Side-chain changes in a nanobody against coenzyme PQQ synthesis protein D

The target is coenzyme PQQ synthesis protein D: MDNQKIYLKNPSVVCTELEDGAVLLNLDTKYYYSLNETGLRIWQIMDECRSSLEVAERLANEYEVSVERARESVERLIGELEKEGLIITKKGGD

The starting nanobody, numbered sequentially rather than by an antibody scheme, is: QLQLVESGGGLVQAGGSMRLSCAASGSVSSILSGWHRQAPGKQRELVAAIIGGRTLYDDSVKGRFTISRDNTKNTVYLQMNSLKVEDTAVYYCARNDSEGALSPPYWGQGTQVTVSS

Folding the sequences together gives this model.
């Protein structure tokens, strides 16, 4: 898939997990962000998987949804995280 | 749309007390609220935050400042006691909406707190 992304979490970001989600704090900017329950689960899976496709496959299995649905959610969140500087992503070549 | 109204700042003598308020209009996260401050010539720094059921404080304000929240008024407070001249700063409320998987902070316009000797 041409849009598979490889990512690295920003090492200056700290995650505090809560019952219904999490807070991400960027220690460099001092901005903090909330993650809802699904966002937290995706964030957690990103520690175990190296690509957005792997994350989506894992999420689809856990939530019993199609890989296509999971991929949409994962790629949307990854795009938002990248926009806010919470992760660094690399695309394969074209 | 989330709008924040900060109030309570002003001039106070060292050793005095002051309470800041930040009322939100709109849907806000119940798990994250905070106060930051920026002194002249310095970067904005975290003062206090509520994260879930826990509170965090910068070491410089521990024991003197208390953050609290009243969800029925959609308002977060910063009670500042034993104020020092070095607490002089613009104080900013930070709140997050409850929309989407990732929610960035919304900031108030800032409230000046000036502590005189």
């Amino acid at each position: 898939m041409d849009n598979q992304k490889i990512y690295l979490k920003n090492p200056s970001v700290v995650c505090t997990e809560l019952e219904d989600g999490a807070v991400l704090l960027n220690l460099d900017t001092k901005y903090y962000y909330s993650l809802n329950e699904t966002g937290l689960r995706i964030w957690q899976i990103m520690d175990e998987c190296r690509s957005s496709l792997e994350v989506a496959e894992r999420l689809a299995n856990e939530y019993e949804v199609s890989v296509e649905r999971a991929r949409e959610s994962v790629e949307r969140l990854i795009g938002e995280l990248e926009k806010e500087g919470l992760i660094i992503t690399k695309k394969g070549g074209d | 749309q989330l709008q924040l109204v900060e109030s309570g700042g002003g001039l106070v003598q060292a050793g005095g007390s002051m309470r800041l308020s930040c009322a939100a209009s709109g849907s806000v996260s119940s798990i994250l609220s905070g106060w930051h401050r920026q002194a002249p010539g310095k970067q904005r720094e975290l003062v206090a935050a509520i994260i879930g059921g826990r509170t965090l404080y910068d070491d410089s304000v521990k024991g003197r400042f208390t953050i609290s929240r009243d969800n029925t008024k959609n308002t977060v407070y910063l009670q500042m006691n034993s104020l020092k001249v070095e607490d002089t700063a613009v104080y900013y409320c930070a709140r997050n909406d409850s929309e989407g998987a990732l929610s960035p902070p919304y900031w108030g316009q800032g409230t000046q707190v000036t502590v005189s000797s």

All structures and binding outcomes described here are computed, not measured.

The first variant carries L102M and P105V in CDR3, and its predicted affinity is sharply down. In the parent sequence, Leu102 lies against target Tyr33, Leu35, Glu80, Leu81 and Leu86, a largely hydrophobic patch where strand meets helix, and Pro105 rests on target Tyr31 and Tyr33. The variant cannot be placed reliably on the target, and neither change can be blamed alone. Both are dropped.

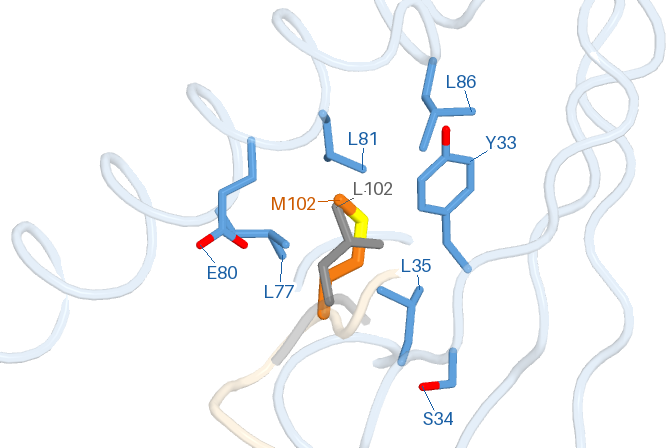
L102M near target Tyr33, Leu35 and Leu81, with the old side chain gray, the new one orange and target residues blue. Dashes in these pictures mark polar contacts in a single prediction; the text counts only contacts that most of the models share.

With L32V in CDR1 and S98M and A101E in CDR3, the nanobody is predicted to bind more readily. Val32 keeps target Val23 and Tyr32 but gives up Tyr33. Met98 reaches target Gly21 and Leu35, where serine has no lasting partner. Glu101 retains alanine's main-chain hydrogen bond to target Asn36 and adds contacts with Thr38 and Gly39, a hydrogen bond to Ser73 and a salt bridge to Arg76. The longer side chains plausibly engage more of the target, though the credit cannot be divided. All three changes enter the parent sequence.

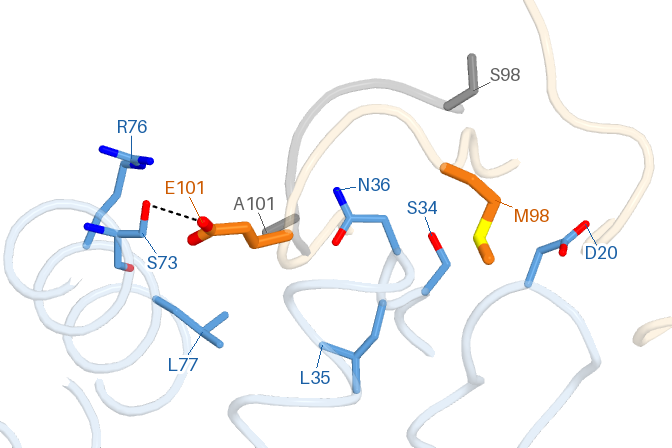
A101E and S98M with target Leu35, Asn36, Ser73 and Arg76.

In the presence of L102V, modelled binding appears diminished. Valine touches target Leu35, Leu77 and Glu80 but misses Tyr33, Leu81 and Leu86. One carbon shorter and branched nearer the backbone, it probably cannot span the patch that leucine fills. Leu102 stays.

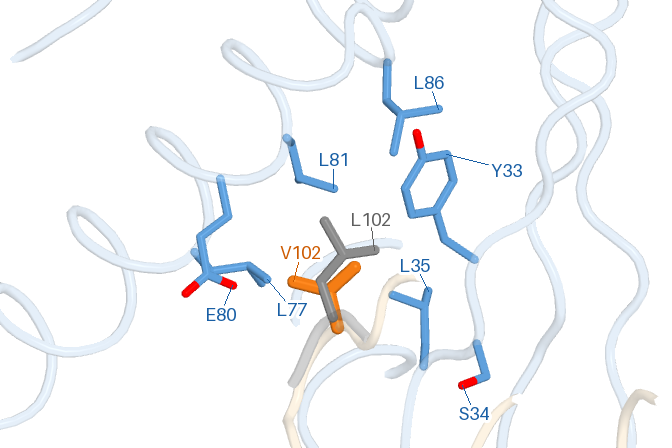
L102V among target Tyr33, Leu35, Leu77, Glu80, Leu81 and Leu86.

Adding I31G and G100K should tighten predicted binding. In CDR1, Gly31 gives up most of isoleucine's contact with target Leu18. In CDR3, Lys100 makes the same backbone hydrogen bonds to target Asn36 as glycine. Nearby, binder Asn96 settles against target Ser34, while binder Asp97 loses its bond to that residue. These contacts do not readily explain the gain, but both changes are carried forward.

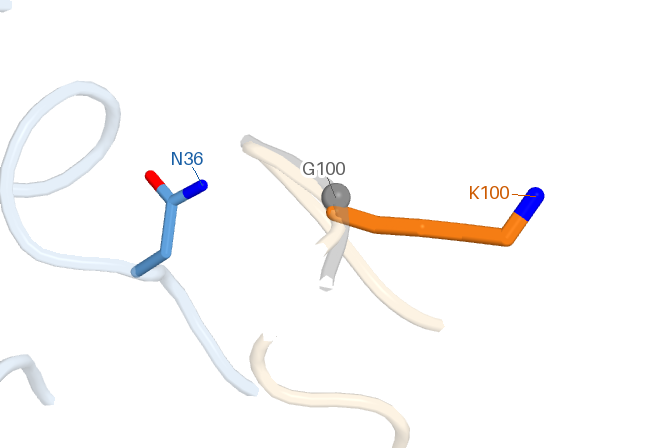
G100K beside target Asn36.

For N96Q in CDR3, predicted affinity falls steeply. Glutamine meets target Tyr32 and Ser34 just as asparagine does. Binder Asp97 and Met98 gain contacts with target Ser34, while Glu101 loses its hydrogen bond to target Ser73. The extra methylene may shift the loop, although so modest a rearrangement hardly accounts for the size of the loss. The parent sequence keeps Asn96.

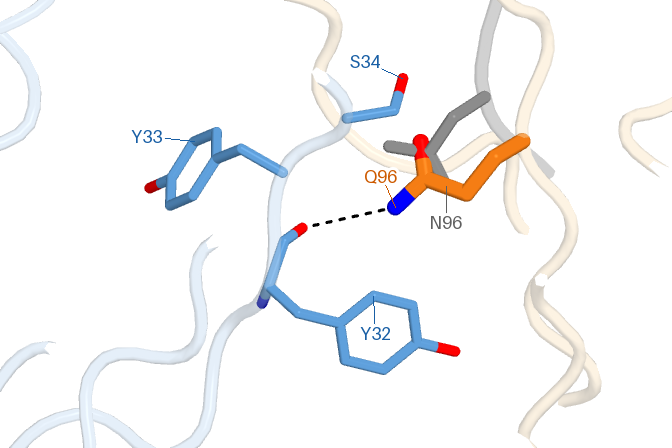
N96Q beside target Tyr32, Tyr33 and Ser34.

Carrying G52N in CDR2 with E101D and L102K in CDR3, the nanobody is expected to bind far less readily. In the parent sequence, Gly52 grazes target Leu18, Glu101 bonds to target Ser73 and Arg76, and Leu102 fills the hydrophobic patch. No dependable model of the new complex emerges. Burying a charged lysine among leucines is a likely cost, and the shorter aspartate may fall short of its partners, but neither effect is isolated. All three changes are discarded.

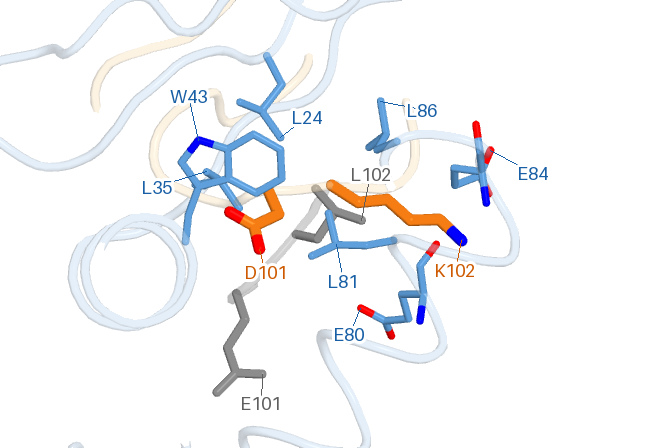
L102K and E101D, laid onto the parent's pose, with target Leu35, Glu80, Leu81, Glu84 and Leu86.

With V32Q present in CDR1, computed binding appears reduced. Glutamine still contacts target Val23 and Tyr32, but its polar amide probably suits these nonpolar surfaces less well than valine does. Binder Asn96 also leaves target Ser34, and Glu101 trades its hydrogen bond to target Ser73 for contact with Thr38 and Gly39. Val32 is retained.

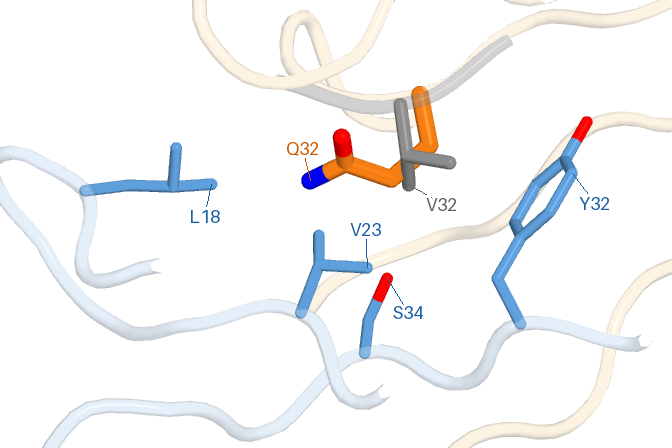
V32Q with target Leu18, Val23, Tyr32 and Ser34.

Introducing E101Y should leave predicted binding about the same. Tyrosine preserves the main-chain bond to target Asn36 and forfeits the Ser73 hydrogen bond and Arg76 salt bridge. Instead it lies against target Thr38, Ile42, Ser73 and Leu77, and this broad packing on the helices seems to compensate. The parent sequence keeps Glu101.

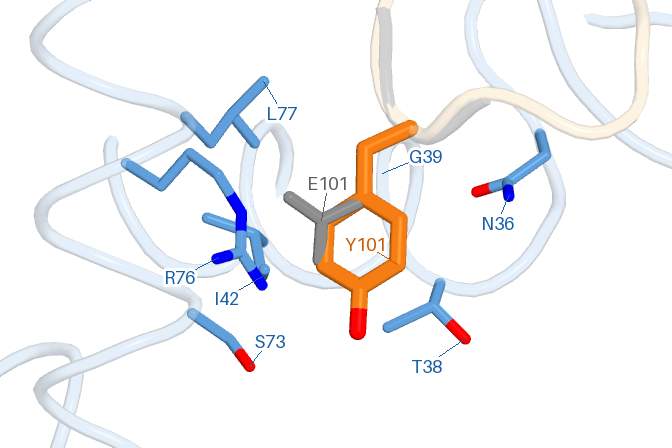
E101Y with target Thr38, Ile42, Ser73, Arg76 and Leu77.

The K100V variant shows a drop in predicted affinity. Of the two backbone hydrogen bonds to target Asn36, the one joining the main chains disappears. Binder Glu101 also loses its bond to target Ser73, although Asn96 gains one to the backbone of target Tyr32. Valine branches at its beta carbon and may disfavor a loop shape that both glycine and lysine allow. Lys100 stays.

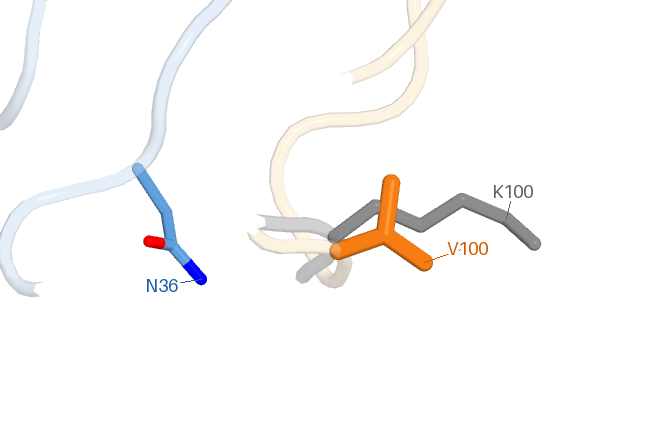
K100V beside target Asn36.

Given S33A in CDR1, the nanobody is modelled as binding more readily. Serine and alanine alike only brush target Tyr32, so the effect looks indirect. Binder Ala49 now packs against that tyrosine, Ala94 forms a backbone hydrogen bond with it, and framework Leu46 reaches target Lys30. Removing the hydroxyl may let this face of the nanobody sit more snugly. Ala33 joins the parent sequence.

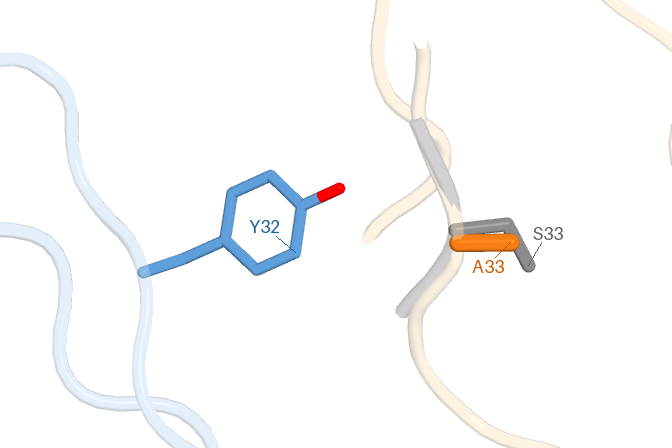
S33A beside target Tyr32.

In the presence of V32W and G52Y, predicted binding is greatly diminished. Trp32 has the same partners as valine, target Val23 and Tyr32, and Tyr52 leans on target Leu18, which glycine scarcely reaches. Despite some other new contacts, binder Gly34 and Glu101 lose their hydrogen bonds to target Tyr32 and Ser73 respectively, and Pro105 leaves target Tyr33. One or both bulky rings may push the interface out of alignment. Neither is kept.

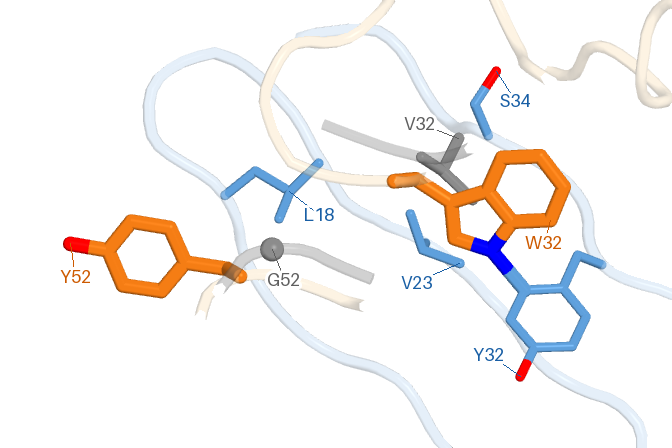
V32W and G52Y with target Leu18, Val23 and Tyr32.

Adding P105D in CDR3 is expected to make binding much weaker. Proline's contact with target Tyr33 gives way to packing and a hydrogen bond between aspartate and target Tyr32. Hydrogen bonds also appear elsewhere, but binder Gly34 loses its bond to Tyr32, and framework His36 and Leu46 lose their packing on target Tyr32 and Lys30. A flexible, charged residue is probably a poor substitute for a rigid, nonpolar ring on this aromatic surface. Pro105 remains.

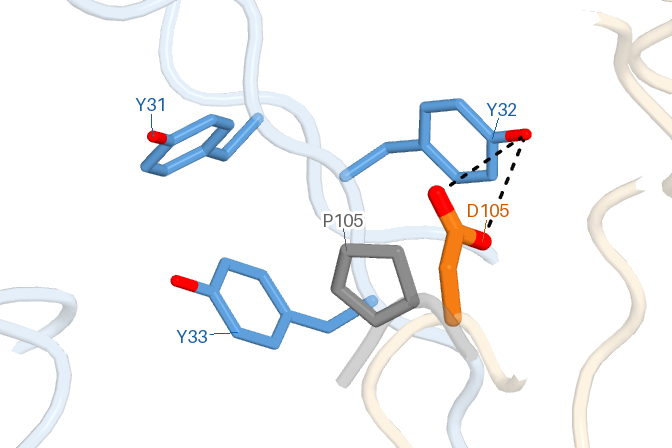
P105D with target Tyr31, Tyr32 and Tyr33.

For E101L, computed affinity is down. Leucine keeps the main-chain bond to target Asn36 and touches Thr38, Gly39, Ser73 and Leu77, but cannot make glutamate's hydrogen bond or salt bridge. Binder Ala49 and Ala94 also part from target Tyr32. Unlike tyrosine at this position, leucine does not reach target Ile42, and its packing may be too limited to repay the lost polar bonds. Glu101 stays.

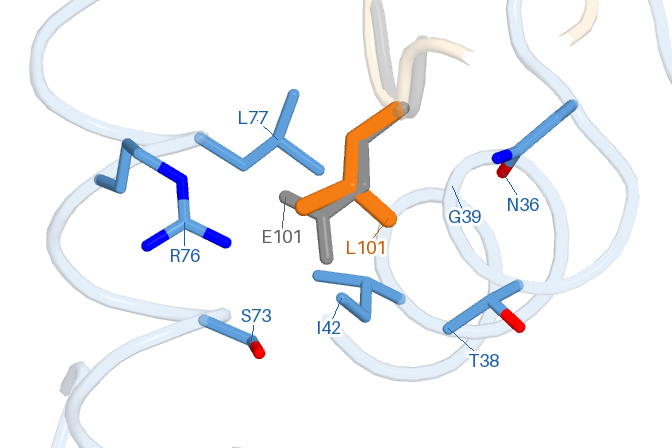
E101L with target Thr38, Gly39, Ser73, Arg76 and Leu77.

With I51K in CDR2, the nanobody is predicted to bind much less readily. Isoleucine sits on target strand residues Thr16 and Val23, whereas lysine lies along Leu18 and Glu19 and bonds to the Glu19 backbone. Binder Leu56 takes up target Thr16, but Gly34 and Ala49 lose their links to target Tyr32, and Leu46 leaves target Lys30. The new contacts apparently cannot replace a compact hydrophobic anchor, and the change is dropped.

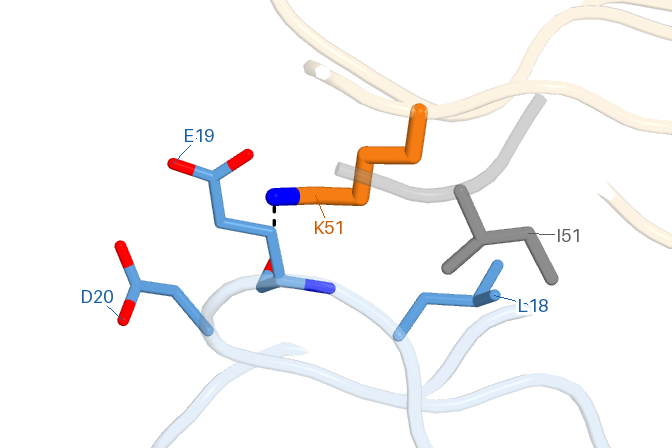
I51K, with the old binder laid onto the new pose, beside target Leu18, Glu19 and Asp20.

When V32L and E101V are present together, modelled binding appears diminished. Leu32 contacts target Val23 and Tyr32 as valine does. Val101 keeps the main-chain bond to target Asn36 and packs against Asn36 and Leu77, but the bonds to Ser73 and Arg76 are gone, and binder Ala94 leaves target Tyr32. The resemblance to E101L suggests a cost at position 101, though either change could contribute. The parent sequence is unchanged.

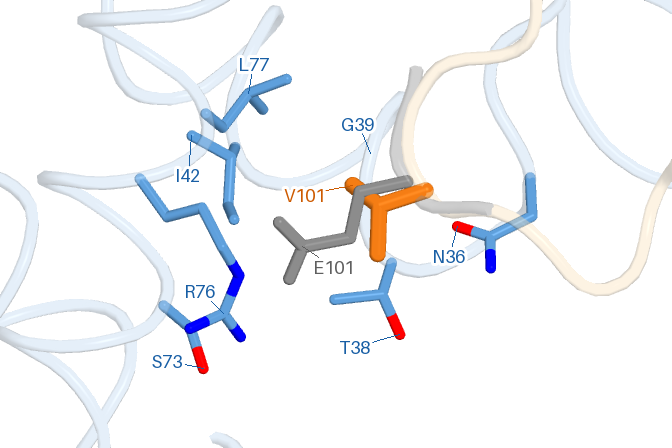
E101V with target Asn36, Ser73, Arg76 and Leu77.

Adding D97T in CDR3 should make predicted binding tighter. Aspartate hardly meets target Ser34, whereas Thr97 makes a backbone hydrogen bond to it. Binder Met98 gains contact with target Gly21 and Ser34, and binder Ser29 bonds to target Asp20, although Gly34, His36 and Ala49 each lose an interaction with target Tyr32. The Ser34 bond also occurs in some poorer variants, so the benefit may lie in how a neutral threonine seats the whole loop. The change is kept.

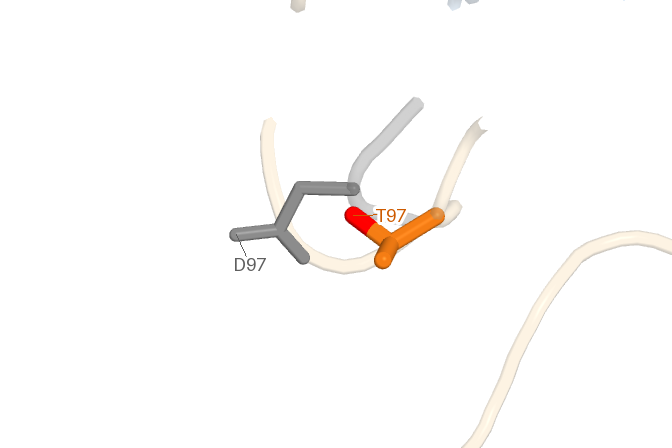
D97T, with no target residue near enough to be drawn.

The best design combines I31G, L32V, S33A, D97T, S98M, G100K and A101E. Its interface is modelled with confidence, and it is predicted to bind far better than the starting nanobody.

Its sequence is: QLQLVESGGGLVQAGGSMRLSCAASGSVSSGVAGWHRQAPGKQRELVAAIIGGRTLYDDSVKGRFTISRDNTKNTVYLQMNSLKVEDTAVYYCARNTMEKELSPPYWGQGTQVTVSS

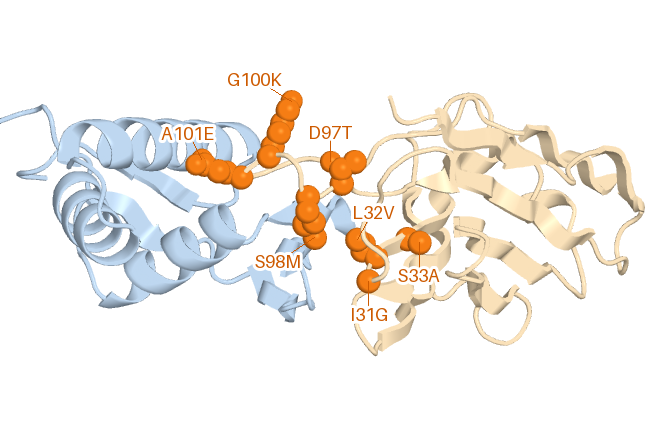
The final complex, with the target pale blue, the binder pale orange and side chains that differ from the start as orange spheres.

The predictions favor a CDR3 that hydrogen-bonds to target Ser34 and Asn36 through backbone contacts at positions 97, 100, 101 and 103, and that places Leu102 in the patch around target Tyr33, Leu35, Leu81 and Leu86. Position 101 does well with glutamate, paired with target Ser73 and Arg76, and about equally well with a broadly packing tyrosine. Around these, the favored loop has Asn96, Thr97 and a rigid Pro105, together with Met98 and Lys100, both of which arrive alongside other changes. Outside CDR3, compact hydrophobic residues at 32 and 51 cover target Val23 and Tyr32, supported by a small Ala33 and by framework His36 and Leu46.

The predictions disfavor lysine at 51, aspartate at 105, a shorter side chain at 102, a longer amide at 96, valine at 100, an aliphatic residue at 101, a polar amide at 32, and large aromatic rings together at 32 and 52. New contacts seldom pay in these models when they come at the expense of the hydrophobic anchors.